# What a DUF3710 Surface Asks of a Small Binder

Our target is a DUF3710 domain-containing protein from Microbacterium sp. AB, possibly just one domain of it.

Target sequence: MGGAAPAARSRAEDGPFDESEANPVRPYIDLGGIKILPREGLNLRLEVEEQSKRIVAVGLDYAESTLQVQPFAAPRSTGLWEETRDQIRDQVRQQGGRVEEREGPLGPELLAEVPVVAGGGGSEKRLARFIGVDGPRWFLRGVVGGLATSDLGAAERIEDLFRSIVVVRGGTPMPPRDLIPLKMPQSPGAA

Starting binder: QEPKLESLLFSFFLFFKKEMRRYNIDIHFLPNGELELEIEYYRVRIKGNKIEIIKEKTEKIIVR

The two are predicted to dock like this:
């Protein structure tokens, strides 16, 4: 009996979730295009392009690792992850890095060695995992650094964090491949 | 190397430009309902054949 595999768990069951699939009573941090379920040890960071003042990504520190996430608008009929993987592969190689595709728990992912220069002038390579999931009219991209690139336990914790994310596409017409808008969370005391 | 600098590096790879200016806002939810924001300003550029990340400024503010 060769070739039988365990049944794959579906995105709608295990996440990342569409806004229509989320349990509305959960205490999400609302960042507009995504919602984050807080957990002990999680640090939240918004990454902003200085010139435009636009929030361009959400960074999450967790399990001695980083997870950067970005939600993108996508067509109803076509996912974006495959073409995005091609673009990432080309970009990593153009900068002198190495990259391979592998099957991960969320589907295909890229494992890359990325050359870096620290502020002290040293040169070293860092591992990065590029993960992505296509959903209804959206694509959620993740970039994993730190311990979760090599340690199975940290990887599982980061993957669980990624799956817990809710993408809020909304009804506003948007060009495909545009970043779904992100915002500062509300201060609970601002009333 | 700090984990948050890795995401700046990876963003630079994905959006490639000769220079990119970013700031990061680390958000801490305080017990009294206020937000503590730690803001770090970065410049990322190609210098020679290397990618350079420079932290230029750090601020800390409380939002009520």
């Amino acid at each position: 009996m060769g070739g039988a595999a365990p049944a794959a768990r579906s995105r709608a069951e295990d996440g990342p979730f569409d806004e229509s699939e989320a349990n509305p009573v959960r205490p999400y941090i609302d960042l507009g295009g995504i919602k984050i379920l807080p957990r002990e040890g999680l640090n939240l960071r918004l990454e902003v392009e200085e010139q435009s003042k636009r929030i361009v990504a959400v960074g999450l520190d967790y399990a001695e690792s980083t997870l950067q996430v970005q939600p993108f608008a996508a067509p109803r009929s076509t996912g974006l992850w495959e073409e995005t993987r091609d673009q990432i592969r080309d970009q990593v190689r153009q900068q002198g890095g190495r990259v391979e595709e592998r099957e991960g728990p969320l589907g295909p992912e890229l494992l890359a060695e990325v050359p870096v220069v620290a502020g002290g002038g040293g040169s070293e390579k860092r591992l990065a995992r590029f993960i992505g999931v296509d959903g209804p009219r959206w694509f959620l991209r993740g970039v994993v650094g730190g311990l979760a690139t090599s340690d199975l336990g940290a990887a599982e914790r980061i993957e669980d964090l990624f799956r817990s994310i809710v993408v809020v596409r909304g009804g506003t017409p948007m060009p495909p491949r545009d970043l779904i808008p992100l915002k500062m969370p509300q201060s609970p005391g601002a009333a | 190397q700090e984990p948050k600098l890795e995401s700046l590096l990876f963003s630079f790879f994905l959006f490639f430009k000769k220079e990119m200016r970013r700031y990061n806002i680390d958000i801490h939810f305080l017990p009294n309902g206020e937000l503590e924001l730690e803001i770090e300003y970065y410049r990322v550029r190609i210098k020679g054949n290397k990618i350079e990340i420079i932290k230029e400024k750090t601020e800390k503010i409380i939002v009520r």

Every structure and every binding effect described here was computed; none of it was measured.

Step 1. The first substitution is N24L, on the binder's first strand. In the starting design, which serves as our first reference, N24 is polar and lies against the target's R45. The interaction made by the N24L variant is predicted to gain strength over the reference. L24 still lies against R45 and now reaches the target's E47 as well. Leucine is nonpolar, so it probably gains by covering the carbon-rich parts of those two long side chains, more than by meeting their charges. Nearby, the binder's D26 loses some of its contact with R45, and that evidently doesn't cancel the benefit. L24 joins the reference.

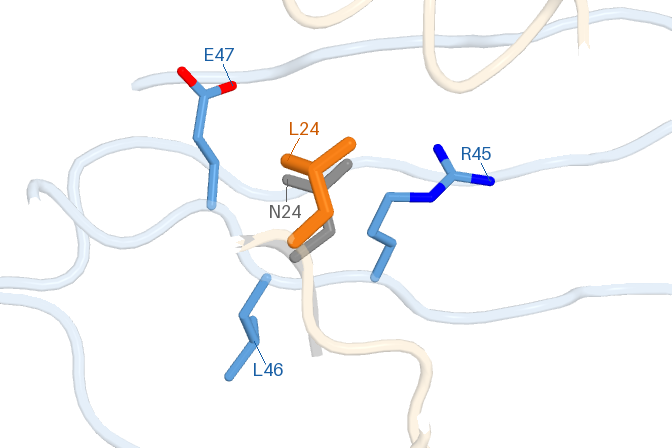
Close-up of N24L with the target's R45, L46 and E47; the old side chain is gray, the new one orange and the target's residues blue. Throughout, dashed lines are the polar contacts of just the one model drawn; the discussion ignores those that don't recur across predictions.

Step 2. Now E34R, on the binder's second strand. This substitution swaps a negative side chain for a positive one, at a place where E34 only grazes the target's S187. Entry — E34R, binder against the target: no change from the reference, by prediction. R34 also does no more than graze S187. Serine carries no charge, so there is probably little here for either sign to work with. The reference keeps E34.

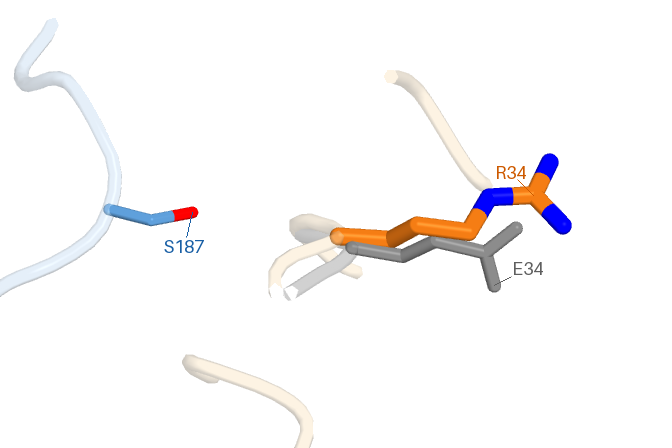
Close-up of E34R with the target's S187.

Step 3. Here two substitutions come together in the binder's first helix, F10W/F13L. In the reference, F10 sits against the target's A128, V143 and G145, while F13 touches Q91, V92, Q95 and V114. If this binder is edited by F10W/F13L, it is predicted to bind the target more strongly. W10 now covers V114, R126, L127, A128 and V143. L13 keeps Q91, V92 and Q95 but gives up V114. The larger aromatic ring of tryptophan plausibly covers more of this mostly nonpolar patch, though the pair was never split, so neither substitution can claim the gain alone. Both enter the reference.

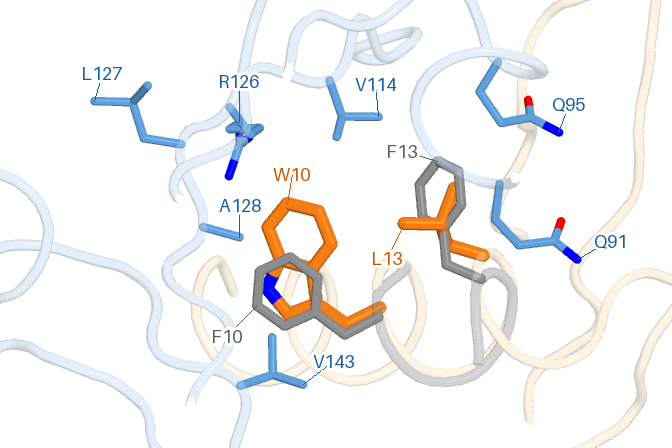
Close-up of F10W/F13L with the target's Q91, Q95, V114, R126, L127, A128 and V143.

Step 4. Next is K4R/L9I/I51N. On the helix, K4 lies along the target's R45, and L9 touches V116 and R126. On the binder's third strand, I51 makes slight contact with Q95 and V117. In comparison to the reference, the binder carrying K4R/L9I/I51N shows a predicted loss of affinity for the target. R4 still faces R45, positive against positive. I9 keeps V116 but loses R126, and N51 makes only light contact with Q95, P115 and V117. W10 also lets go of R126 and L127. One possible reason is that polar N51 suits the nonpolar surroundings of V117 less well than isoleucine does, but three changes at once leave that open. The reference stands.

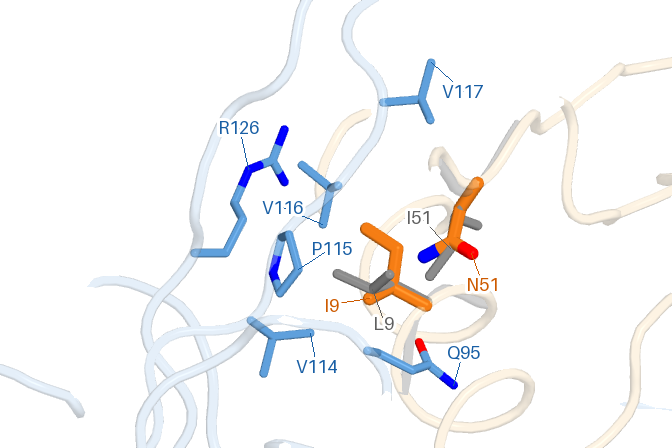
Close-up of L9I and I51N with the target's Q95, V114, P115, V116, V117 and R126.

Step 5. L35K is a single substitution on the second strand, where nonpolar L35 rests on the target's S187. The interaction made by the L35K variant is predicted to keep the strength of the reference. K35 leaves S187, settles against M184 and forms a hydrogen bond to the backbone of P185. The binder's I27 picks up M184 too, while L13 loses Q91. The new polar contact may simply offset what is given up. L35 stays in the reference for now.

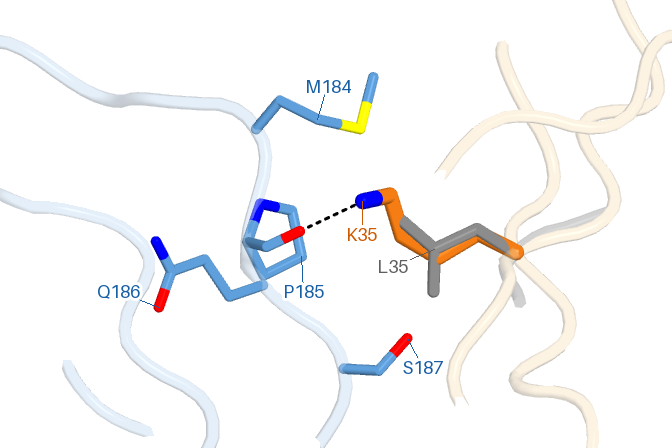
Close-up of L35K with the target's M184, P185, Q186 and S187.

Step 6. P3K/R22M pairs a helix position with one on the first strand. P3 touches the target's D61 and T66. R22 forms a salt bridge with E47 and also lies against E49 and V56. Entry — P3K/R22M, binder against the target: a predicted regression from the reference. K3 keeps both of its old neighbors and adds E64. M22 still touches E47 and E49, and gains V48, but the salt bridge is gone. Methionine has no charge to offer a strand rich in glutamate, which is a likely part of the loss, although P3K can't be ruled out. Neither substitution is kept.

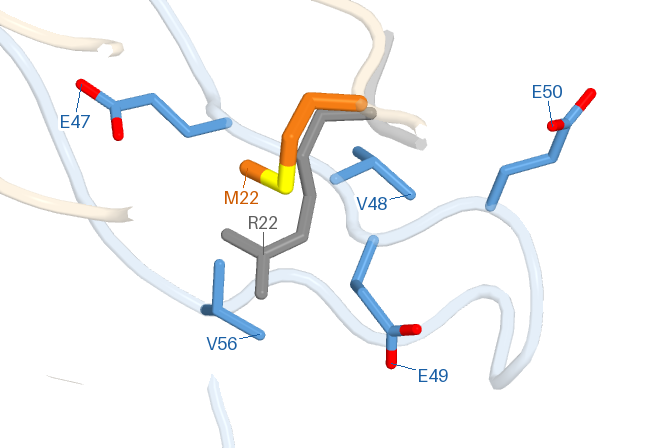
Close-up of R22M with the target's E47, V48, E49, E50 and V56.

Step 7. L8Q/L35I/I46M touches the helix once and the second strand twice. L8 has only slight contact with the target's E47, L35 rests on S187, and I46 lightly meets Q95. If this binder is edited by L8Q/L35I/I46M, it is predicted to bind the target much less strongly. Q8 actually gains contacts, with E47, G59 and Q68, plus a hydrogen bond from its own backbone to Q68. I35 stays on S187, and M46 moves more firmly onto Q95. Yet the whole binder shifts on the target, and P3 loses both D61 and T66. Replacing a nonpolar leucine with polar glutamine may upset the fit, but the contacts don't tell us which change is responsible. The reference is untouched.

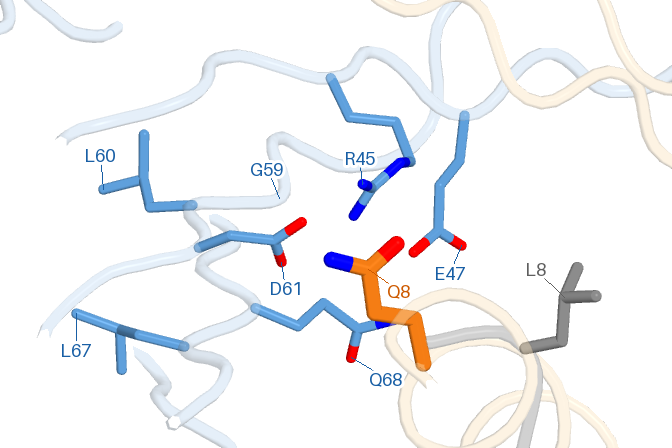
Close-up of L8Q, with the old binder laid onto the new pose, and the target's R45, E47, G59, L60, D61, L67 and Q68.

Step 8. L24Y/D26A returns to the first strand. L24 lies against the target's R45 and E47, and D26 holds R45 in a salt bridge. In comparison to the reference, the binder carrying L24Y/D26A shows a predicted loss of affinity for the target. Y24 meets the same two residues as leucine did. A26 has only faint contact with L44 and R45, and the salt bridge disappears, as does the one between the binder's E2 and the target's R126. Alanine can't answer the positive charge of R45, so D26A is a reasonable suspect, though not a proven one. L24 and D26 both remain.

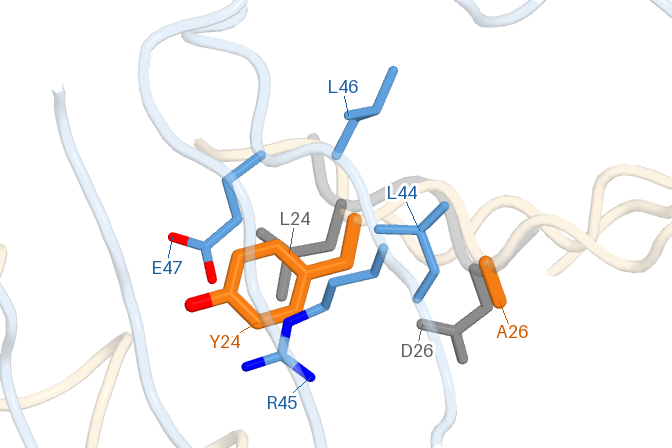
Close-up of L24Y/D26A with the target's L44, R45, L46 and E47.

Step 9. E2Y/Y23R/I25Y spans the start of the helix and the first strand. E2 forms a salt bridge with the target's R126. Y23 touches V48 and E50, I25 touches V48, and both are also bonded to the target strand backbone to backbone. The interaction made by the E2Y/Y23R/I25Y variant is predicted to lose strength against the reference. Y2 finds no steady partner. R23 gains a salt bridge with E50 but comes near K53, another positive charge. Y25 keeps V48 and adds M184, and both backbone bonds survive. Losing the negative charge opposite R126 probably costs something, with the other two changes still under suspicion. The reference holds.

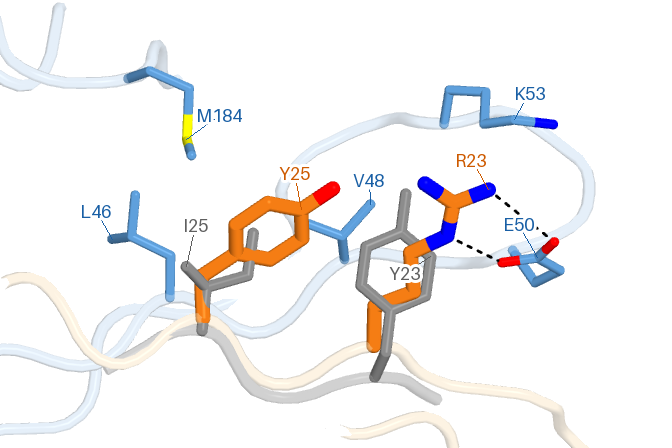
Close-up of Y23R/I25Y with the target's L46, V48, E50, K53 and M184.

Step 10. S11F stands alone, in the middle of the helix. S11 is small and polar, and it hydrogen-bonds to the target's E47 and Q68. Entry — S11F, binder against the target: a regression from the reference, as predicted. F11 only skims Q68 and Q70. Its nonpolar ring can't replace the lost hydrogen bonds, which is the likeliest reason. The binder's R22 also loses its salt bridge with E47, even though S7 gains a hydrogen bond there. S11 stays.

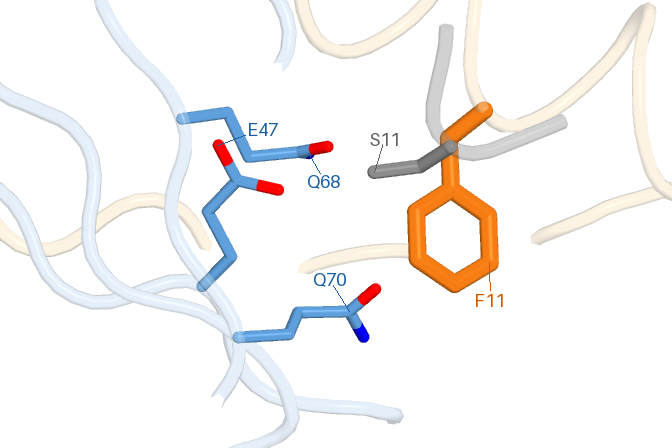
Close-up of S11F with the target's E47, Q68 and Q70.

Step 11. E6K is another single substitution on the helix. E6 forms a salt bridge with the target's R126 and a hydrogen bond to the backbone of G146. If this binder is edited by E6K, it is predicted to bind the target less strongly. K6 is left with only faint contact with R126 and G146. This is a charge reversal beside a positive residue, so attraction probably gives way to repulsion. E6 remains in the reference.

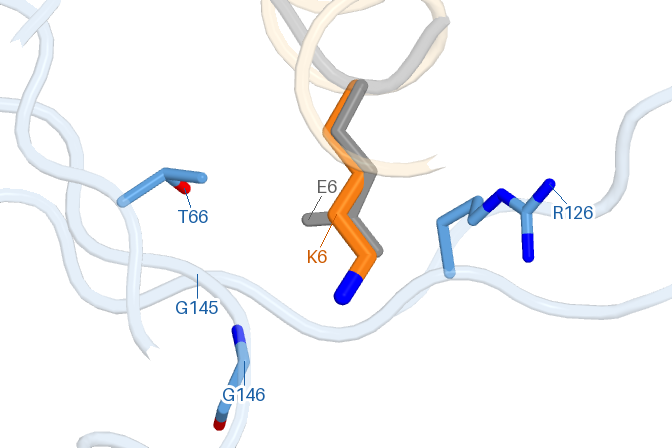
Close-up of E6K with the target's T66, R126, G145 and G146.

Step 12. S7N/L35K/E40D brings back a substitution we have already met alone. On the helix, S7 bonds to the target's Q68 through both its side chain and its backbone. L35 rests on S187, and E40, on the second strand, has no steady contact with the target. In comparison to the reference, the binder carrying S7N/L35K/E40D shows a predicted gain in affinity for the target. N7 keeps the backbone bond to Q68 and turns its side chain to R45 for a new hydrogen bond. K35 again meets M184 and the backbone of P185, while D40 still touches nothing steadily. Since L35K alone made no difference, S7N is a plausible contributor, but the set doesn't isolate it. All three join the reference.

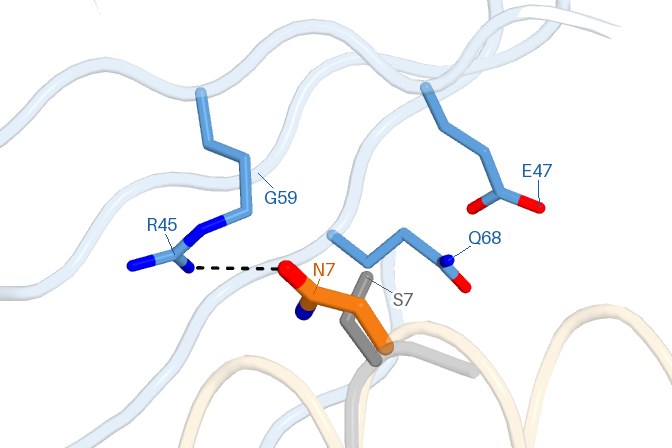
Close-up of S7N with the target's R45, E47, G59 and Q68.

Step 13. E6T/Y23L/L24W changes three contact positions. E6 now bonds to the target's T66 as well as to R126, Y23 touches V48 and E50, and L24 covers R45 and E47. The interaction made by the E6T/Y23L/L24W variant is predicted to lose strength against the reference. T6 moves onto A128 and G145. L23 keeps its backbone bond and E50 but loses V48, and W24 touches the same pair as leucine. Uncharged threonine can't hold R126 as glutamate does, a likely contributor among the three. None is kept.

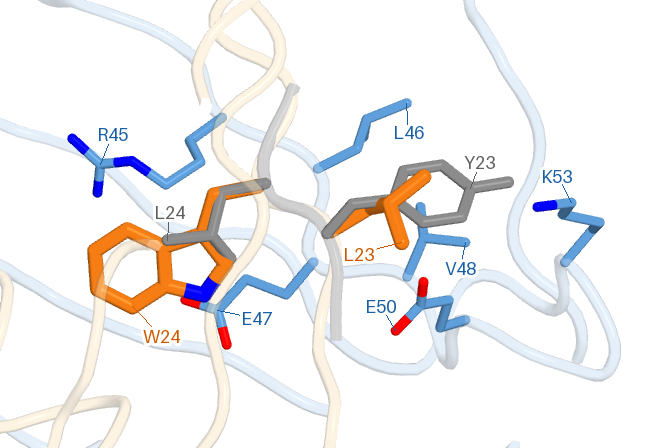
Close-up of Y23L/L24W with the target's R45, L46, E47, V48, E50 and K53.

Step 14. N7S/R21K/I51V includes a return to serine at position 7. N7 bonds to the target's R45 and Q68, R21 pairs with E50 backbone to backbone, and I51 does the same with V117. Entry — N7S/R21K/I51V, binder against the target: a regression from the reference, again a prediction. S7 bonds to E47 and Q68 but no longer to R45. K21 keeps its predecessor's contacts, and V51 hardly meets V117, without the backbone bond. The lost bonds at 7 and 51 may both matter; the contacts don't rank them. The reference stays put.

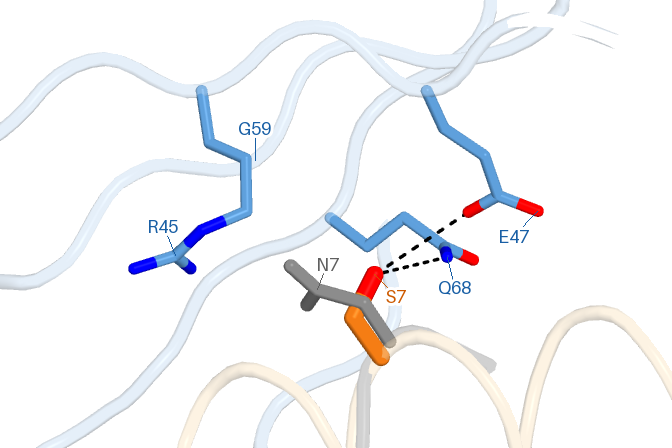
Close-up of N7S with the target's R45, E47, G59 and Q68.

Step 15. Y23Q/G33N joins the first strand to the second. Y23 lies over the target's V48 and E50, and G33 forms a backbone hydrogen bond to S187. If this binder is edited by Y23Q/G33N, it is predicted to bind the target far less strongly. Q23 keeps only its backbone bond to V48, N33 has no steady contact, and the binder shifts its position. Glutamine lacks tyrosine's aromatic ring, which probably weakens the hold on V48, but G33N may share the blame. Y23 and G33 remain.

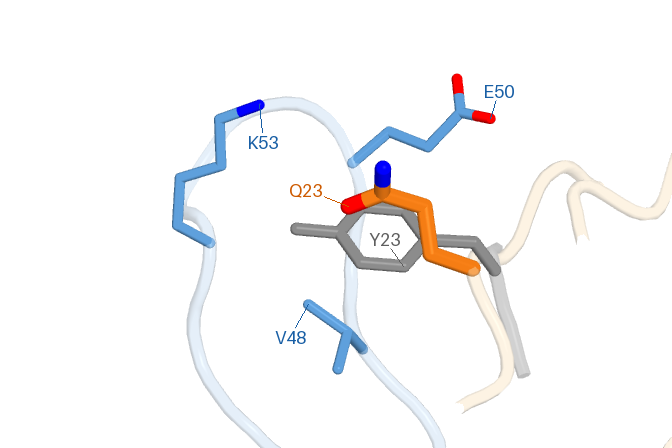
Close-up of Y23Q with the target's V48, E50 and K53.

Step 16. S11R/K35L/K50E is the last set. S11 bonds to the target's E47 and Q68, K35 to the backbone of P185, and K50, on the third strand, rests on V117. In comparison to the reference, the binder carrying S11R/K35L/K50E shows a predicted loss of affinity for the target. R11 gains a salt bridge with E47 but also sits near the positive R141. L35 moves to P185 and S187, and E50 stays on V117. Elsewhere, E2 loses its salt bridge with R126. Crowding R11 toward another positive charge may offset its new attraction, though the three changes can't be separated. The reference doesn't change.

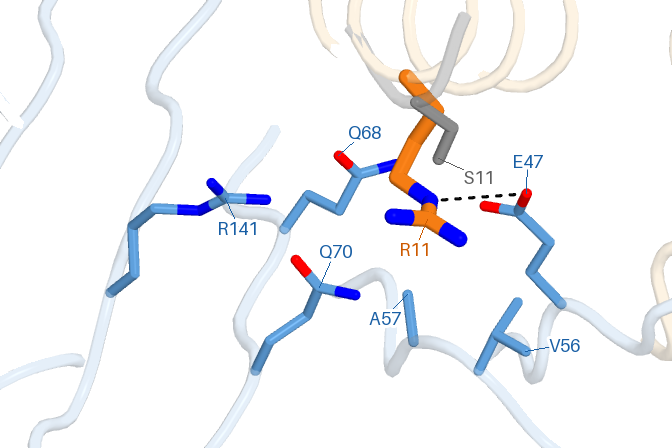
Close-up of S11R with the target's E47, V56, A57, Q68, Q70 and R141.

So the best design is the reference left by step 12, carrying S7N, F10W, F13L, N24L, L35K and E40D. It is predicted to bind far more strongly than the starting binder.

Final binder: QEPKLENLLWSFLLFFKKEMRRYLIDIHFLPNGEKELEIDYYRVRIKGNKIEIIKEKTEKIIVR

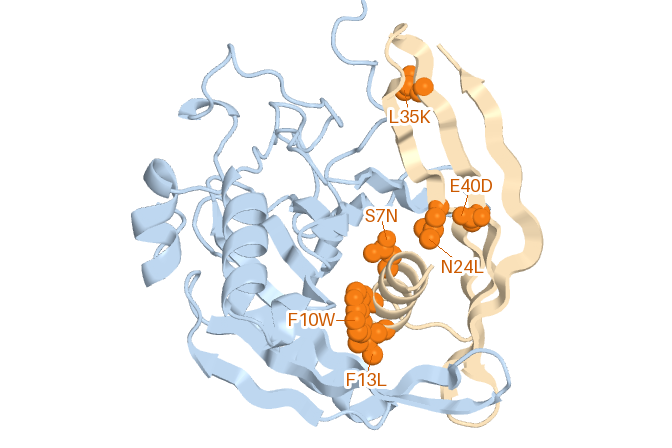
The whole final complex, with the target pale blue, the binder pale orange and the side chains that differ from the start shown as orange spheres.

What, then, does this target want from a binder? The predictions favor a helix that is nonpolar on one face and carefully charged at its edge. Positions 10 and 13 do well with tryptophan and leucine, against the target's V114, A128 and V143 and its Q91, V92 and Q95. Position 6 wants a negative side chain near R126: lysine alone is predicted to hurt, and threonine fares badly in company. E2 appears to help at the same arginine. Position 11 favors small, polar serine, since phenylalanine alone loses ground and arginine does so within a set. Asparagine at 7 looks promising beside R45, with its share of the credit unsettled.

On the first strand, keep the backbone pairing with the target's strand from L44 to E50, but don't expect it to be enough. Leucine at 24 is the clearest single gain; tyrosine and tryptophan there appear only in losing sets. Tyrosine at 23 outlasts arginine, leucine and glutamine, though each came with other changes. R22 opposite E47 and D26 opposite R45 are worth keeping for their matched charges. At the edge, position 35 accepts leucine or lysine equally when changed alone, and 34 seems indifferent to charge. Above all, avoid placing positive charge beside R126, trading serine's hydrogen bonds at 11 for bulk, or judging a substitution by the number of neighbors it gains.